Client: A lysine sits in a loop between two strands at this site on a lipoyl-binding domain-containing protein from an Anaerolineae bacterium.

The target is: MAELKSVRLVNLHPRMDDSVLIDWLKQEGDLVRCGESLYIVETRKGVFEVPSEFDGRIARLLVGRGASVVPGQELALIELVA

The starting nanobody is: QVQLVESGGGLVQAGGSLRLSCAVSGRTSGVKAVGWFRQAPGKEREFVAGIGLETGIKYVADSAKGRFTISRDNAKNSVYLQMDSLKPEDTALYYCAATDTSELWIFEDPTYKFYWGQGTQVTVSS

Computed backbone of the complex, before any changes:
Amino acid sequence: MAELKSVRLVNLHPRMDDSVLIDWLKQEGDLVRCGESLYIVETRKGVFEVPSEFDGRIARLLVGRGASVVPGQELALIELVA
Amino acid sequence: QVQLVESGGGLVQAGGSLRLSCAVSGRTSGVKAVGWFRQAPGKEREFVAGIGLETGIKYVADSAKGRFTISRDNAKNSVYLQMDSLKPEDTALYYCAATDTSELWIFEDPTYKFYWGQGTQVTVSS
């Protein structure tokens, strides 16, 4: 069984209320390396570009561009590759 | 203790591009993030962009959004600011700054103390 990891919106600053997922920099099926930019989120403090914490393949993107997101929310599933 | 040296500034025509470099040396083990600031004559220093050295998270000020890109090369202990579509209002002394926290929003806290470089001049002519 392939191991799936959740990509969750990290807490980027205090009182990170509703934020907006601006864009995905990878698509489902794409390979991503740890440290490679994965998504862009806009918060009340500004715009952050966040890299992947995992080496793997994008199994599913759970939220679309323009969606309201909150810290801790599951954004995507990555299938780990060795 | 931590030393920052900026380079890559110069004179460029409007619409042009420059790439600034920030070399970080000395006791770098406590440096968690690096940011770029600029100060135009007669104006207050303003934040441009920052990057977490371990996290890779980038944080870009509204004024730089879409035109400036921050990046890092941890093997060279360097951080870069790629500036495209330059305008005369981008003319300023550009500084890099280092901090001991990966919380990038701290770069917009005027009370926080950073390690600062000497600055590199960017002049954009019309």

How do they meet?

Consultant: Structures and outcomes here all come from computation, not measurement. Numbering each chain sequentially, that lysine is the target's K45. The binder's K58 and V60 form backbone hydrogen bonds with target strand residues E49 and V47, with CDR2 and CDR3 side chains packing nearby.

Client: The first step is I57D, in CDR2, where isoleucine rests on the target's L12 and F48. What happens?

Consultant: It is predicted to diminish binding greatly, and no reliable binding mode emerges. Burying a charge against these hydrophobic residues is probably costly.

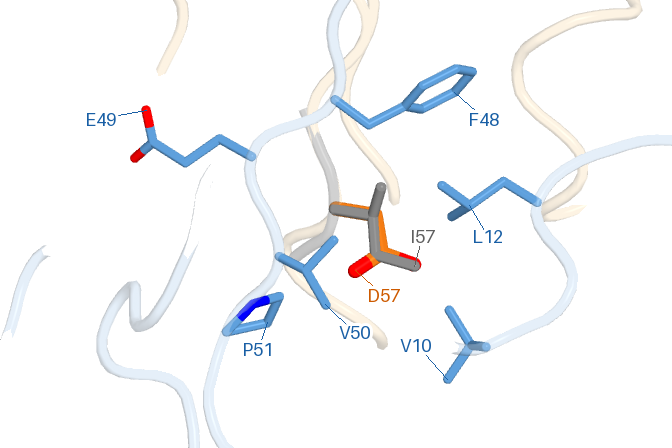
I57D laid onto the earlier pose, with the old side chain gray, the new orange, and target residues including L12 and F48 blue. Throughout, dashed lines are the polar contacts of just the one model drawn; some don't hold up in repeat predictions, and the text doesn't count them.

Client: And I57L, at the same contact?

Consultant: The modelled interaction gets much stronger, making this the running best. Leucine keeps the target's L12 and F48 and adds V50 and P51, probably because it branches farther from the backbone. The gain comes despite binder D62 nearing the like-charged target E42.

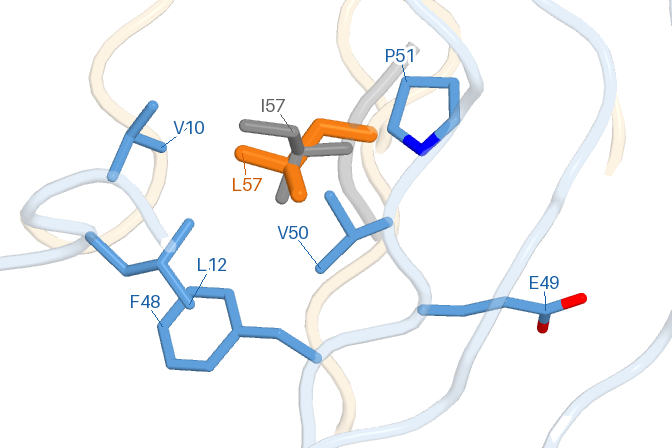
I57L beside target L12, F48, V50 and P51.

Client: What about L57V, replacing that leucine?

Consultant: Expect a much weaker binder. Valine seems too short to reach the target's V50 and P51, and binder K65 also loses its contacts with target E42 and V47.

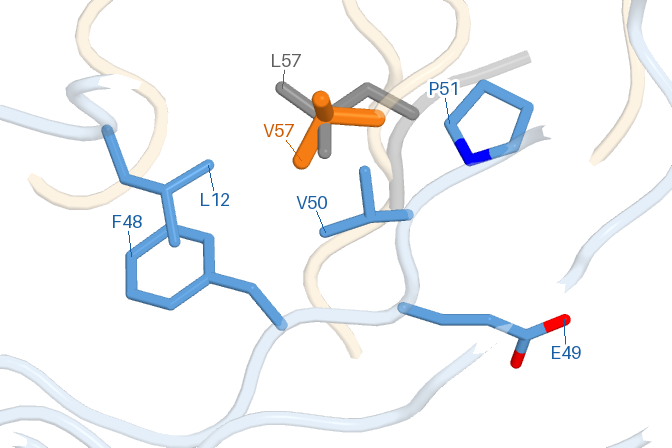
L57V beside target L12, F48, V50 and P51.

Client: Next come K32Y, T55S and L57I together. K32 in CDR1 has no lasting contact, T55 grazes target G35 and P51, and L57 covers the hydrophobic patch.

Consultant: The set is computed to be unfavorable. Y32 makes no lasting contact either, S55 grazes target P51, and I57 gives up V50 and P51. That lost packing is a plausible cause, though the mutations aren't separated.

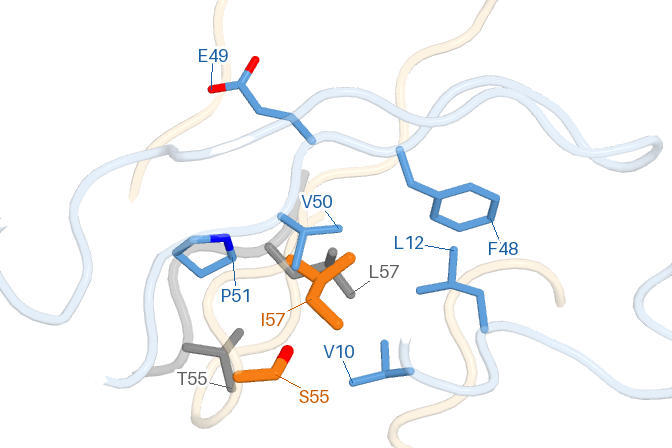
L57I and T55S near target L12, F48 and P51.

Client: How does Y59W fare? This CDR2 tyrosine hydrogen-bonds to the target's K45 backbone and lies against K45, G46 and F48.

Consultant: It is predicted to boost binding and is carried forward. Tryptophan keeps the hydrogen bond and the packing on target K45 and F48, though not G46. Binder E108 gains a salt bridge to K45, while binder L57 leaves F48. The larger ring may help position the lysine.

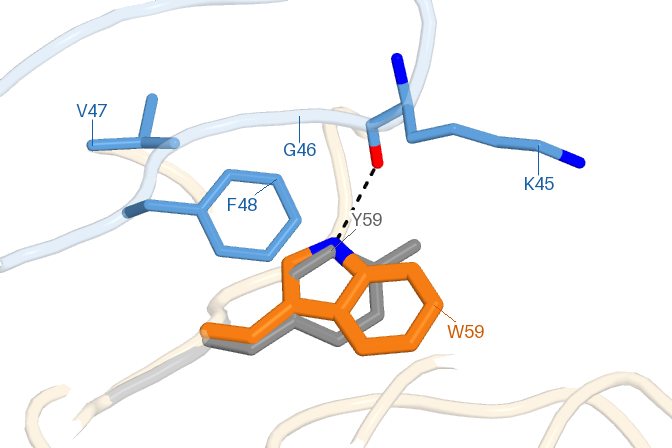
Y59W beside target K45, G46 and F48.

Client: What of L57K, with leucine now touching target L12, V50 and P51?

Consultant: The modelled interaction gets far weaker, with no dependable placement. Lysine has the length, but its charge probably suits this nonpolar patch poorly.

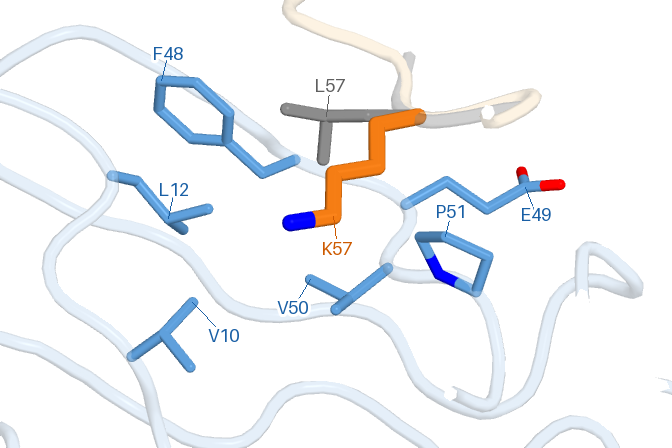
L57K laid onto the earlier pose near target L12, V50 and P51.

Client: Then G30S, G56S and W105L? G30 in CDR1 has no stable contact, G56 skims target G35, E49 and P51, and W105 in CDR3 rests on target H13 and P14.

Consultant: Together they are computed to be favorable and become the running best. S30 still lacks a partner, S56 settles against target G35 and P51, and L105 meets target H13 and K45. Binder L57 regains target F48. Closer packing in either loop could explain it, so no single mutation gets the credit.

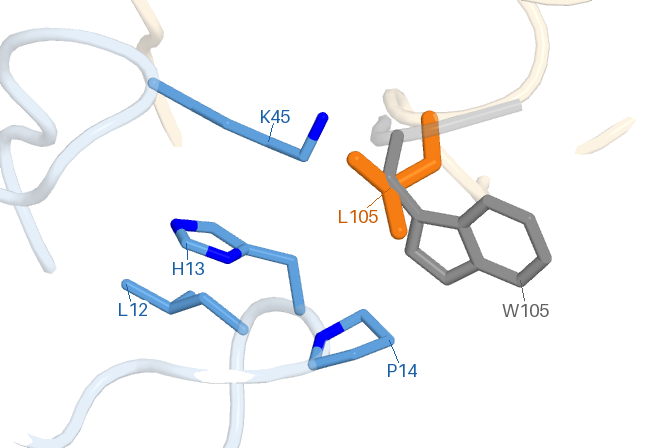
W105L beside target H13, P14 and K45.

Client: What about T55K, L57F and L105T? T55 grazes target P51, L57 covers its whole patch, and L105 touches target H13 and K45.

Consultant: This is expected to be a far weaker binder. K55 gains packing on target G35 and P51, but F57 loses target F48 and V50, and T105 only brushes target L12. Losing both leucines' fit probably outweighs the new contact.

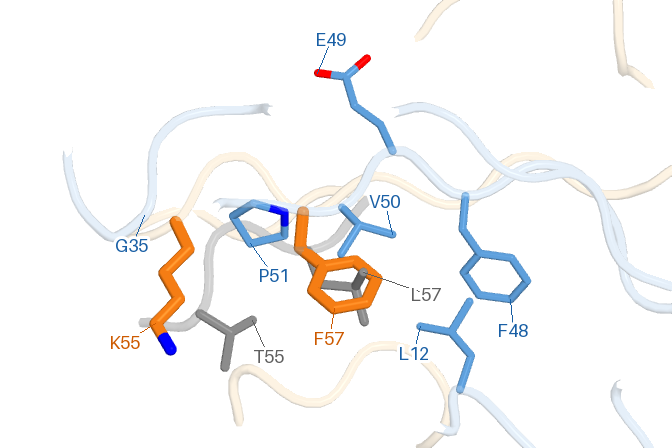
L57F and T55K near target L12, G35 and P51.

Client: And S56V, L57Y and W59Y? The current residues span the target from G35 and P51 across the hydrophobic patch to K45.

Consultant: They are predicted to diminish binding sharply. No trustworthy arrangement results, so contacts can't apportion the blame.

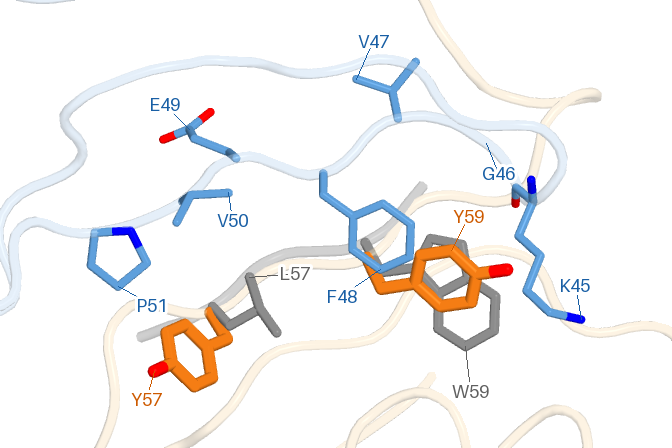
L57Y and W59Y laid onto the earlier pose near target K45, F48 and P51.

Client: What does W59Y do alone, where tryptophan holds target K45 and F48?

Consultant: It is computed to be highly unfavorable. Tyrosine keeps the hydrogen bond and regains target G46, yet binder E108 loses its packing and salt bridge with K45. This supports the idea that tryptophan helps organize that pairing.

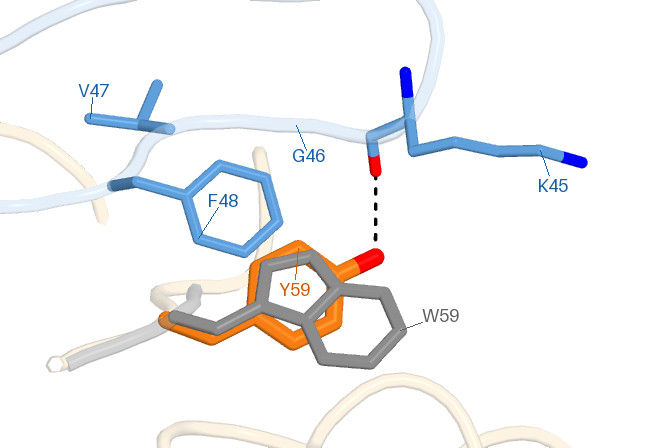
W59Y beside target K45, G46 and F48.

Client: How about S56I? Serine sits against target G35 and P51.

Consultant: The modelled interaction gets much weaker, and the binder's placement becomes uncertain. A side chain that branches right beside the backbone may crowd this spot or strain the loop.

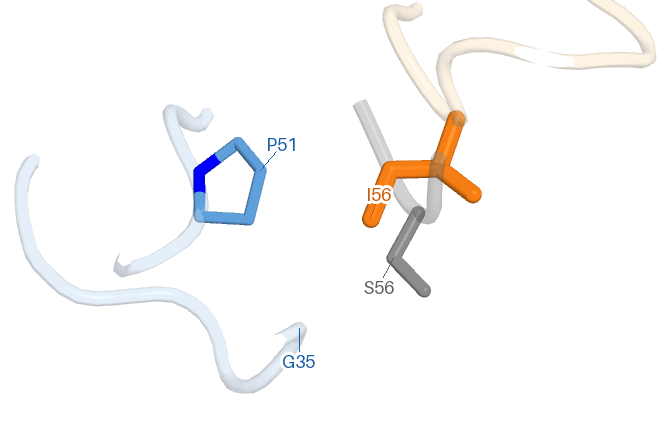
S56I beside target G35 and P51.

Client: The next step combines T55I, S56G and L57I. All three current residues reach target P51, T55 only faintly, with S56 also on G35 and L57 on the hydrophobic patch.

Consultant: A much weaker binder is expected. I55 and G56 merely skim the target, and I57 keeps only target L12. CDR2 seems to lose its snug fit, though each mutation's share is unknown.

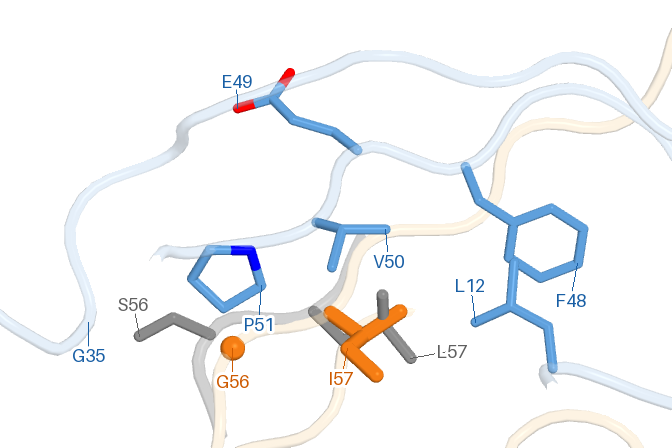
L57I and S56G near target L12, G35 and P51.

Client: What about E108W in CDR3? The glutamate lies against target K45 and forms the salt bridge.

Consultant: That is predicted to diminish binding greatly. Tryptophan touches target K45 and F48 but cannot pair with the charge. Binder W59 and L105 both lose K45, although L105 picks up target P14. The bulk probably disrupts the group around the lysine.

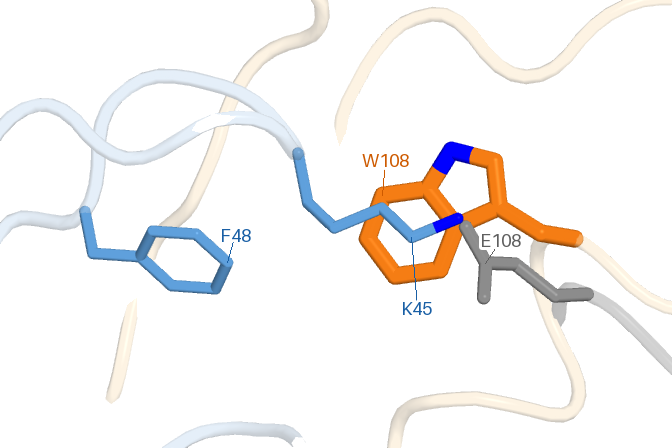
E108W beside target K45 and F48.

Client: And L57H, where leucine contacts target L12, F48, V50 and P51?

Consultant: The mutation is computed to be strongly unfavorable, leaving no convincing pose. A flat, polar ring is probably a poor substitute on this greasy surface.

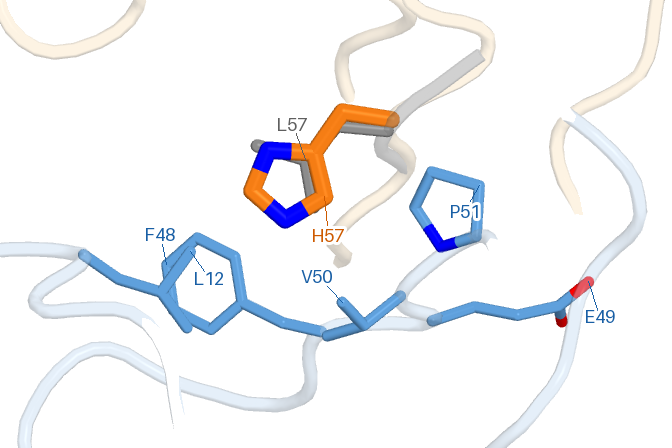
L57H laid onto the earlier pose near target L12, F48 and V50.

Client: How does L57K fare in the present running best, with those same leucine contacts?

Consultant: Again the modelled interaction gets far weaker, with no reliable placement. The intervening mutations apparently make a charge here no more welcome.

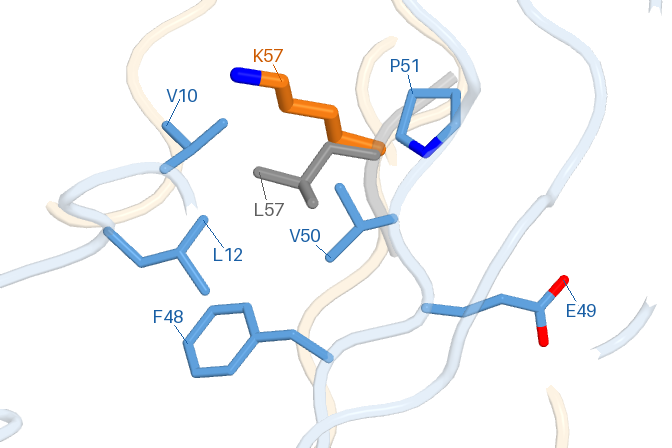
L57K laid onto the earlier pose near target L12, F48 and P51.

Client: What of S56L, at the serine touching target G35 and P51?

Consultant: Predicted binding is about unchanged, so serine stays. Leucine touches target G35 but not P51. Since it matches isoleucine in size, the trouble with S56I probably lies in where the side chain branches.

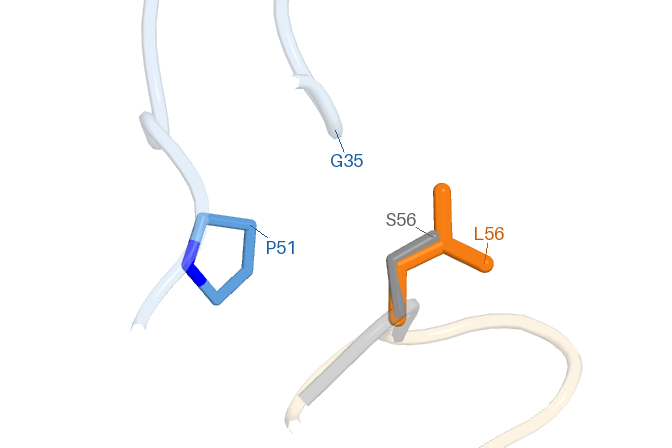
S56L beside target G35 and P51.

Client: And E108P, replacing the glutamate paired with target K45?

Consultant: It is expected to be a far weaker binder. Proline makes no lasting contact and may also distort CDR3. Both replacements at this position remove the salt bridge, suggesting that the charge matters.

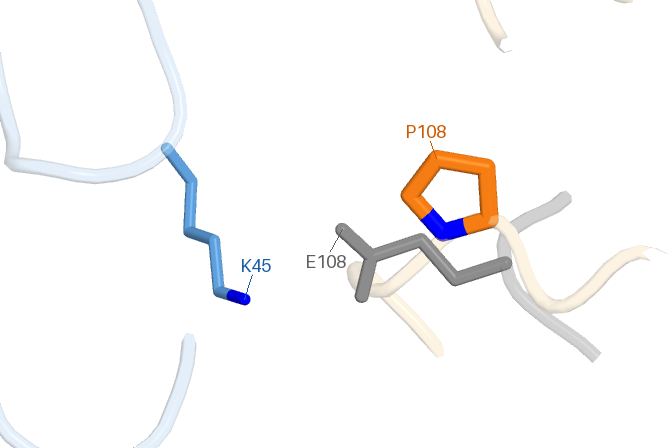
E108P beside target K45.

Client: Which design comes out best overall?

Consultant: The one carrying G30S, G56S, I57L, Y59W and W105L. Its interface is confidently modelled, and it is predicted to bind much more strongly than the start.

Its sequence is: QVQLVESGGGLVQAGGSLRLSCAVSGRTSSVKAVGWFRQAPGKEREFVAGIGLETSLKWVADSAKGRFTISRDNAKNSVYLQMDSLKPEDTALYYCAATDTSELLIFEDPTYKFYWGQGTQVTVSS

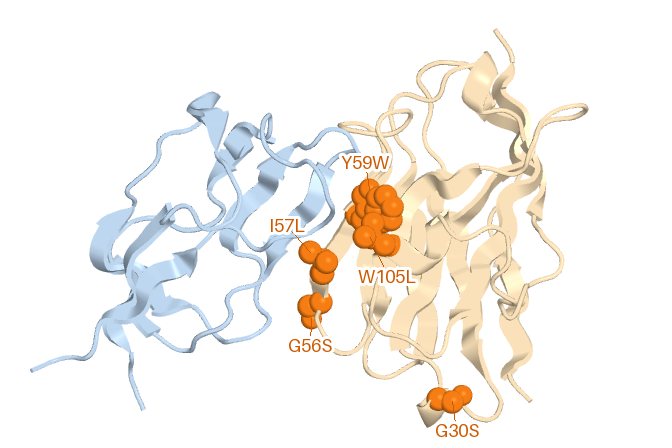
The final complex, with the target pale blue, the binder pale orange, and side chains that differ from the start as orange spheres.

Client: So what does this target want from a binder?

Consultant: The predictions favor backbone pairing along the target's strand, flanked by well-fitted side chains. Binder K58 and V60 supply the pairing, and K58 and K65 form salt bridges with target E49 and E42, though no mutation tests these positions.

On one side, they favor leucine at binder position 57, spanning target L12, F48, V50 and P51, with serine or leucine at 56. On the other, they favor surrounding target K45 with tryptophan at 59 and glutamate at 108. Leucine at 105 joins that group, but its own contribution is never isolated.

They argue against charged or polar residues at 57, side chains that branch beside the backbone at 56 or 57, and changes that break the salt bridge to the target's lysine.